# A minibinder against a bacterial glucosyl-3-phosphoglycerate phosphatase

The binder covers a patch of this phosphatase made of two helices, a loop and a nearby strand. The target's helices present nonpolar side chains flanked by charged ones, and the loop and strand expose stretches of backbone. The 81-residue binder meets this surface with its helices 3 and 4.

Target sequence: MVSLKQKEFYFIRHGQTDHNCGKIEGEHLDIPLNKKGRSQAIAIEPLVTNLPLLLVWSSPLKRAKETADILLHKLSLERVETVEFSECTVAIWEKMREGERAESIESFLQTVTMGLERVLTEKGPSLIIAHGGIYFAICKILGIPTDGIIDNCVPVRFYFDKKEYLWQIGDCT

Starting binder sequence: MDEELREILEEFAKLDSAEEKLAFLKRLLRSPKYSPELKKYLSELFDSFEFYAKYGGLSEEDAIKSFVRRFERYVRLVRRR

This is the structural model for those sequences.
């Protein structure tokens, strides 16, 4: 049923928010980018412009959409708001980091898998703009061992290495 | 540097199939003999394998082979250090 095609794609974790730097606390807030987060996105815009992108998939959360607005304002690329790439709860994040198994984690990973299948079925290469929990989930889904840590606005290339027959992570430069 | 990877490679050389290698690595995770660093990597690897086998669109056989190749890659990278 689910079939993940072996096509490369790119991923960017949204720019920094006040929650990310500890200025505010709370779960489930739709927090916008802070000043540093906007600067982060602006700084990588030239790199993103040079990627061979055909389609962009964005989390519907404000911080991801604002990152997309900054990165893509000079580009005429189709954007797909993708609810499957909404961030997980802190509880799910912590359990994933600890290697725990829970129905909530399975449900989250199943949802992300549905989004990733769409990305890999459509024209590409695609860019996904989302969250740390989504990055970690994608790595699990693609069999990439990781501690799940990714910096804000640092582009990551996912590709299938045909020589090693493994999904790999690379930089975009 | 720990000699545990050398011991593991020696045991790997005795095994004929990816399935046997997978079973061996599962036993390492449960053993008190091996370093926390190796066990952390193995835990991450097994975690990714379970989800990759389920969601990655591969046969079970191909998923097991990818798991073994990832461990072999890890060993190569650690030995370069």

All structures and binding outcomes here are computed predictions, with no affinity measurement behind them.

Every edit is made in the binder. Each step is compared with the parent, the best design up to that point.

## The two contact helices

Q: In step 1, Y55F and S66Y are made together. Is predicted binding stronger or weaker?

A: Stronger, and both edits are carried forward. On binder helix 4, S66 only grazes target L166. Y66 reaches further, hydrogen bonding to the backbone of target L142 and W167 while resting against G143 and L166. On helix 3, F55 gives up the tyrosine's hydrogen bond to target E106 and its contact with T113, but keeps L109, Q110 and I141. The new backbone bonds are a plausible source of the gain, though this step cannot separate the edits.

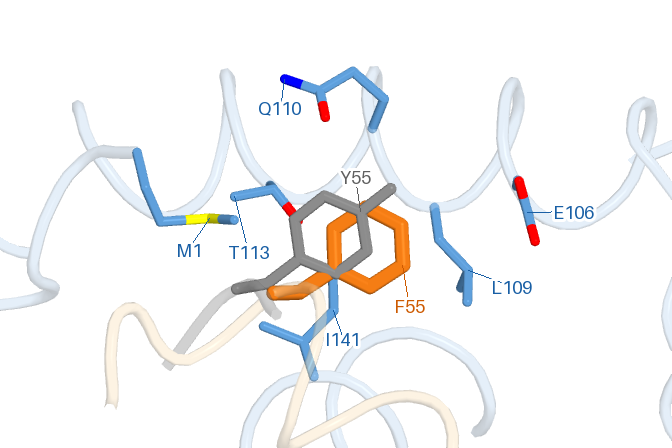
Y55F near target E106, L109, Q110, T113 and I141, with the old side chain gray, the new one orange and target residues blue. The close-ups each come from a single predicted structure, whose polar contacts are dashed; the discussion ignores those that don't recur across predictions.

Q: Step 2 is D47E. Does it raise predicted binding?

A: It doesn't; it lowers it. Binder D47, on helix 3, forms a salt bridge with target K140. Glutamate keeps the charge and adds one methylene, yet the variant cannot be placed reliably on the target. The shorter reach of aspartate may suit this spot. The parent stays.

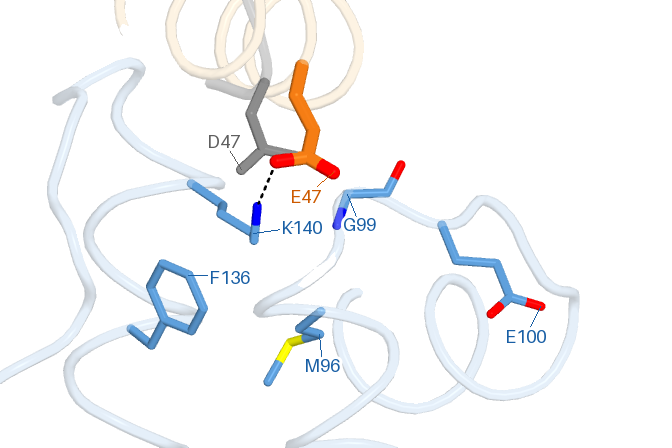
D47E near target G99, E100, F136 and K140.

Q: Step 3 combines S48A and F55Y. How do they alter the modelled interaction with the target?

A: The interaction is diminished, so neither is kept. Binder A48 touches target G143 just as serine does, but has no hydroxyl. The restored Y55 hydrogen bonds to the backbone of target E106 and regains T113, while losing I141. An added hydrogen bond evidently does not guarantee a better design, although either edit could cause the drop.

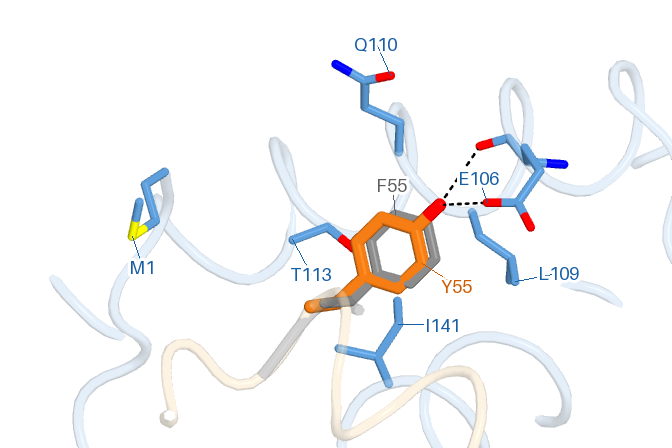
F55Y near target E106, L109, Q110, T113 and I141.

Q: Step 4 is Y66L. Is the variant predicted to outperform the parent at binding?

A: No, it underperforms by a wide margin and is dropped. Binder Y66 lies against target G143 and L166 and bonds to the backbone of L142 and W167. Leucine is shorter and its side chain cannot hydrogen bond, and the modelled complex becomes uncertain. Together with step 1, this suggests that the site rewards a long ring with a polar tip, which neither serine nor leucine supplies.

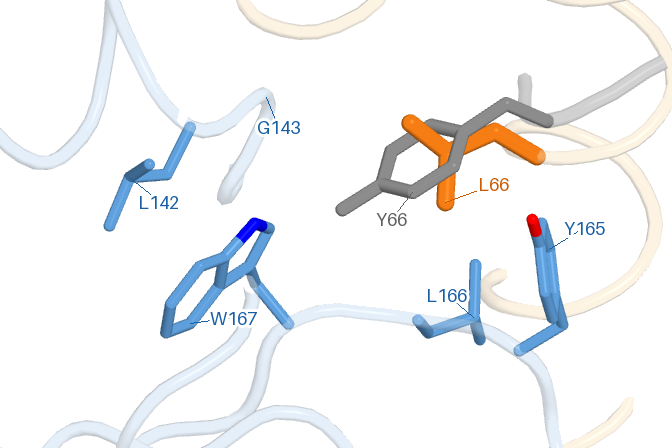
Y66L, laid onto the earlier design's pose, near target L142, G143, L166 and W167.

Q: Step 5 pairs F51H with R76Q. Is binding expected to be stronger or weaker?

A: Much weaker, and the parent stands. Binder F51, on helix 3, sits against target I105, L109 and K140, while R76, on helix 4, forms a salt bridge with target E164. Histidine brings polarity to a largely greasy site, and glutamine removes the charge from the bridge. The variant has no dependable docked position, and either change could be responsible.

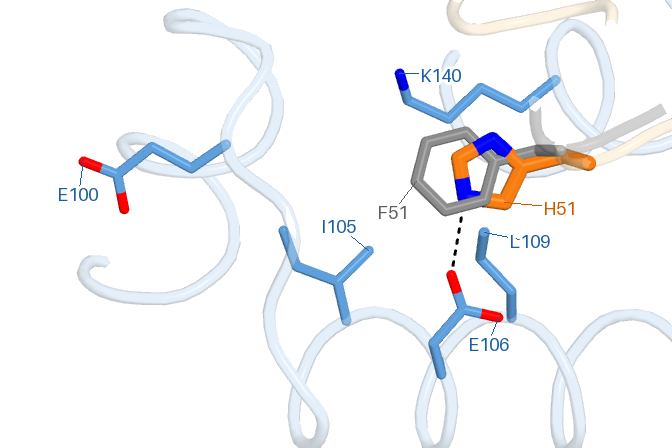
F51H near target I105, E106, L109 and K140.

Q: Does L45Q, in step 6, raise predicted binding?

A: It doesn't; it lowers it sharply, and leucine stays. Binder L45, on helix 3, rests on target P145. A proline ring offers a nonpolar surface that probably suits leucine better than an amide. With glutamine, the prediction settles on no trustworthy arrangement, so the new contacts are unknown.

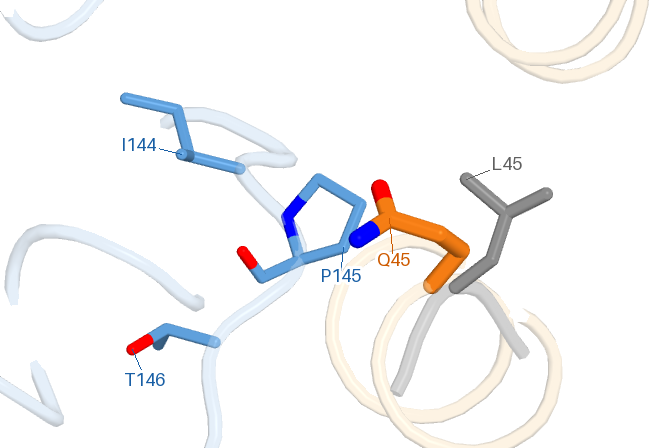
L45Q, laid onto the earlier design's pose, near target I144, P145 and T146.

## The end of helix 3 and the loop that follows

Q: Step 7 is L58V. How does it alter the predicted interaction?

A: The interaction is greatly enhanced, and this variant becomes the parent. Position 58 lies in the binder loop between helices 3 and 4, and neither leucine nor valine makes a lasting contact with the target. Elsewhere, binder R69 loses its contact with target L166. The contacts do not explain the gain; an effect on the loop's own shape is one possibility.

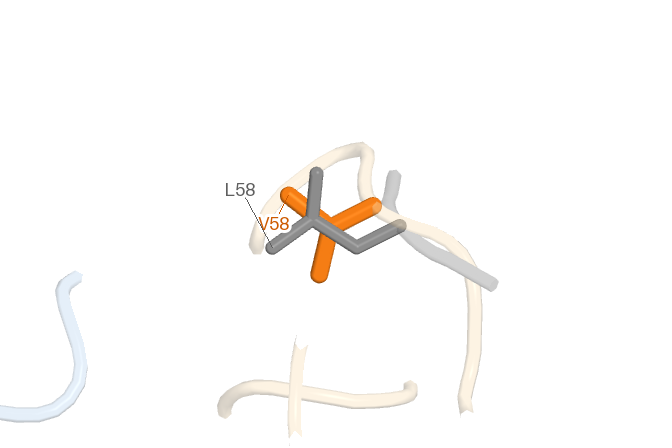
L58V, with no target residue close enough to be drawn.

Q: Step 8 is Y52M. Is the variant expected to outperform the parent?

A: No, it falls far short and is discarded. Binder Y52, on helix 3, covers target L142 and G143. Methionine keeps those contacts, and its backbone hydrogen bonds to the backbone of target K140, but binder F55 loses touch with target I141. A flexible chain may cover this flat stretch less well than a rigid ring.

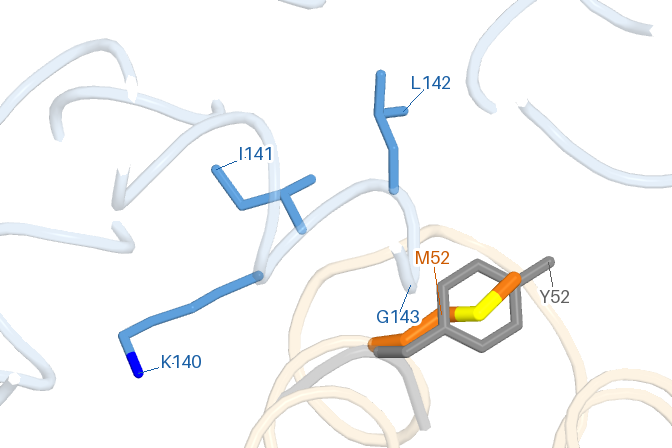
Y52M near target K140, I141, L142 and G143.

Q: With G57F in step 9, is predicted binding stronger or weaker?

A: Much weaker, so glycine stays. G57, in the binder loop, just brushes target V2. Phenylalanine spreads across target V2, S3, L4 and T113, so contact grows even as the design worsens. Glycine can adopt backbone angles that are unfavorable for other residues, and the loop may depend on that freedom.

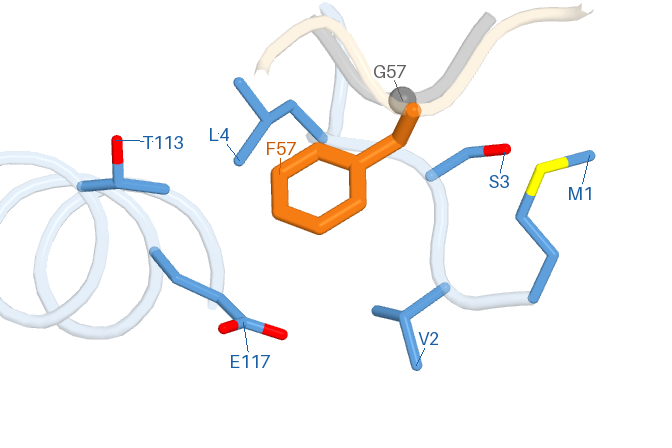
G57F near target V2, S3, L4 and T113.

Q: Step 10 is Y52H. Does it raise predicted binding?

A: It doesn't; binding is about flat, and the parent keeps Y52. Histidine holds the contacts with target L142 and G143 and adds hydrogen bonds to the backbone of K140 and I141. The bond to K140 also appears with methionine, so it is unlikely to decide the outcome. What histidine shares with tyrosine, and methionine lacks, is a flat aromatic ring.

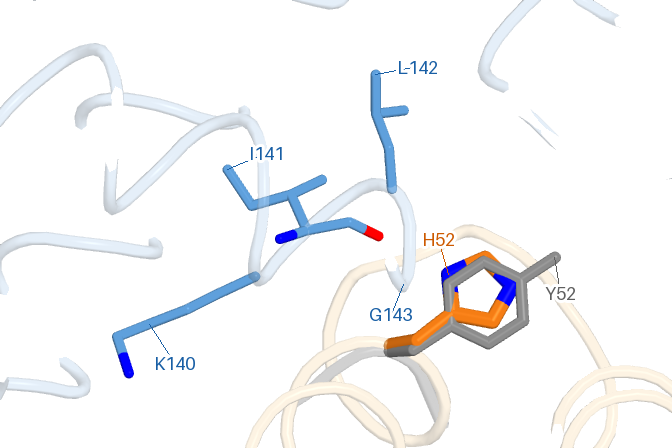
Y52H near target K140, I141, L142 and G143.

## Across the face of helices 3 and 4

Q: Step 11 combines F51D and F55I. What happens to the modelled interaction?

A: It is severely diminished, and both edits are dropped. In the parent, binder F51 contacts target R101, I105, L109 and K140, while F55 contacts E106, L109, Q110 and I141. Both rings thus converge on target L109. Aspartate puts a charge beside that leucine, and isoleucine shortens the reach from position 55. No reliable complex emerges, and the two effects cannot be told apart.

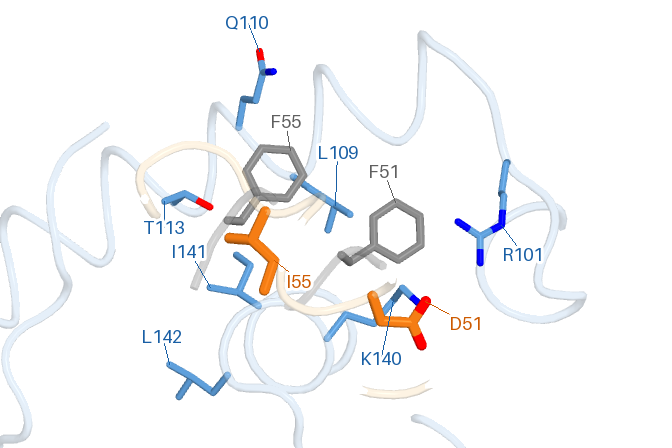
F51D and F55I near target R101, L109, Q110, K140 and I141.

Q: Step 12 makes Y41V and R70Y. Is this variant predicted to outperform the parent?

A: No, it underperforms badly, and the parent remains. On binder helix 3, Y41 touches target P145, whereas the smaller valine makes no consistent contact. On helix 4, R70 hydrogen bonds to the backbone of target G143 and W167 and lies along I144, P145 and L166. Y70 retains only P145 and L166. The salt bridge from binder D47 to target K140 also disappears. Arginine's hydrogen-bond donors suit exposed backbone carbonyls, so losing them is a likely cost, but Y41V may contribute too.

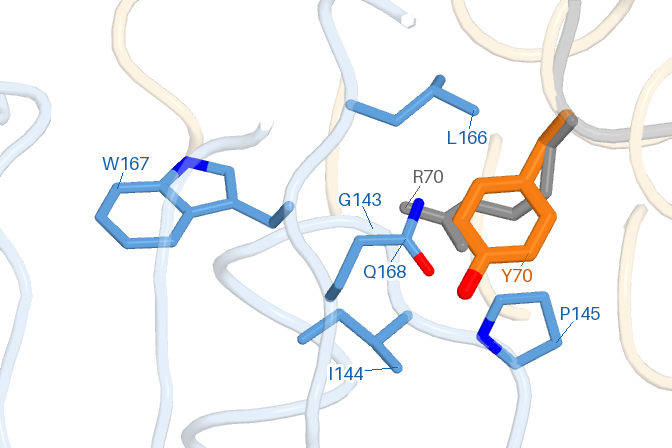
R70Y near target G143, I144, P145, L166 and W167.

Q: Step 13 pairs F51K with F67T. Is computed binding stronger or weaker?

A: Much weaker, and neither edit survives. Lysine replaces the binder ring that lies against target R101, I105, L109 and K140, bringing a positive charge near two others. Binder F67, on helix 4, has no persistent target contact in the parent, but may support the fold. The variant's placement is uncertain, so both explanations remain open.

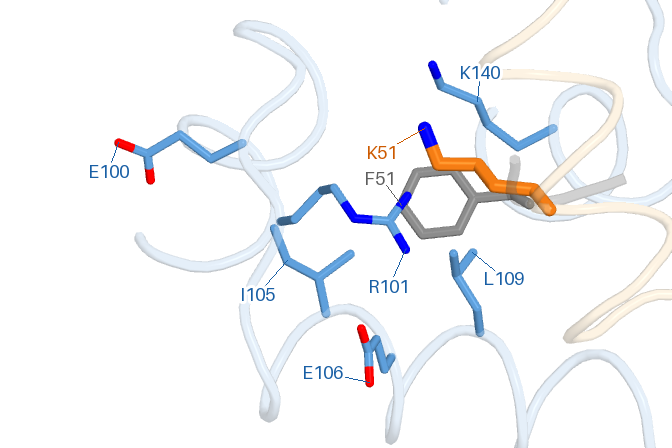
F51K near target R101, I105, L109 and K140.

Q: Step 14 makes F51I and R73Y. Do they raise predicted binding?

A: They do, and both enter the new parent. Binder I51 keeps target L109 and K140, trading R101 and I105 for I141. Unlike histidine, aspartate and lysine, it leaves the position nonpolar. On helix 4, Y73 loses arginine's salt bridge to target E164 but still lies across E164, L166 and Q168. Binder S48 also gains a hydrogen bond to target K140, while L45 loses contact with P145. Neither edit can take the credit alone, but the pair shows that the ring at 51 and the salt bridge at 73 are replaceable.

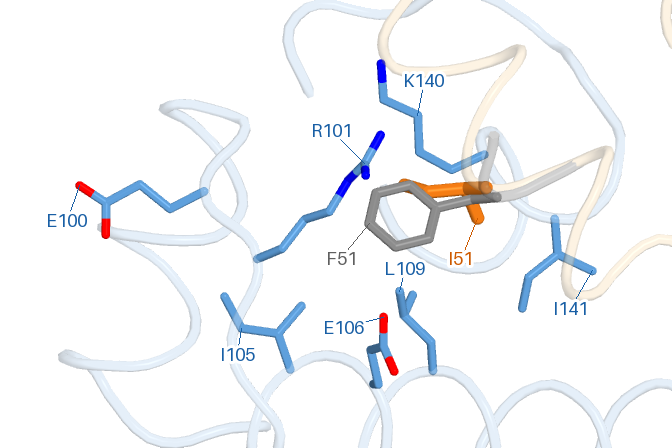
F51I near target R101, I105, L109, K140 and I141.

Q: Step 15 combines E44F and G56A. How do they alter the predicted interaction?

A: They leave it essentially unaltered, and the parent is kept. Binder E44, on helix 3, touches target T146 and D147, placing two negative charges close together. Phenylalanine removes that pairing and adds contact with target P145. In the binder loop, A56 skims target L4 and I141 as glycine does, and also V2. Relieving the apparent repulsion brings no net gain, perhaps because it is mild or because G56A offsets the benefit.

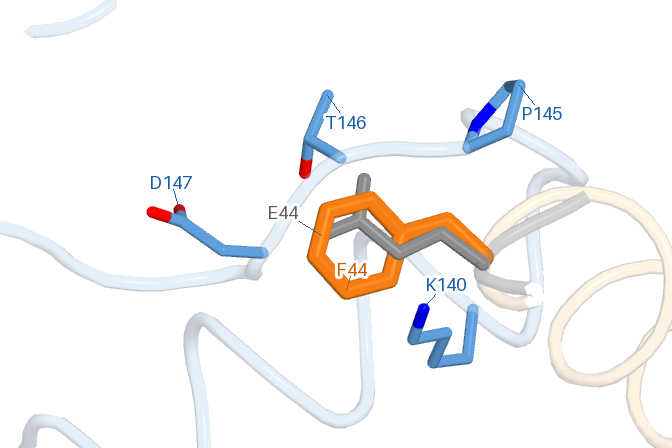
E44F near target P145, T146 and D147.

## The whole interface

The best design is the one from step 14, carrying F51I, Y55F, L58V, S66Y and R73Y. It is predicted to bind far better than the starting design, with a confidently modelled interface.

Final binder sequence: MDEELREILEEFAKLDSAEEKLAFLKRLLRSPKYSPELKKYLSELFDSFEIYAKFGGVSEEDAIKYFVRRFEYYVRLVRRR

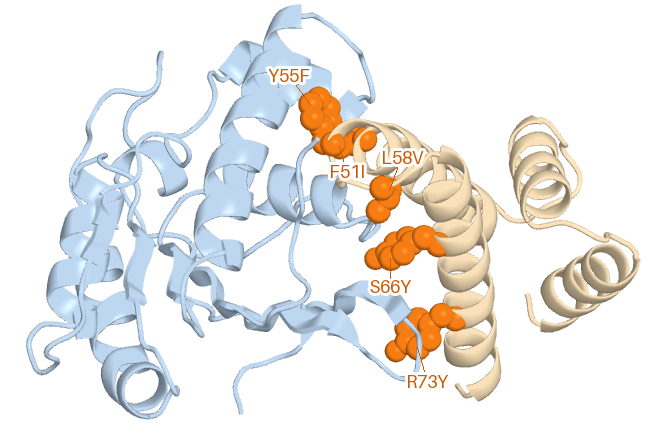
The final complex, with the target pale blue, the binder pale orange and side chains that differ from the start shown as orange spheres.

On binder helix 3, the predictions favor nonpolar side chains around target L109, supplied by I51 and F55. Every variant with a polar or charged residue at 51 fares badly, though each carries a second edit. Position 52 appears to need an aromatic ring, tyrosine or histidine, over target L142 and G143. Leucine is preferred to glutamine at 45, and aspartate to glutamate at 47, opposite target K140.

On binder helix 4, they favor side chains that both cover the surface and hydrogen bond to the target's backbone around L142, G143 and W167. Y66 has the most direct support, and R70 plays a similar role. Y73 fits along the target's strand, and binder E50, K54 and R76 form salt bridges with target R101, E106 and E164, respectively.

In the binder loop, they favor glycine at 57 and valine at 58, although neither makes much contact with the target. They argue against putting bulk into that loop at 57, replacing the rings at 52 and 66 with aliphatic chains, or treating extra contact as an improvement in itself.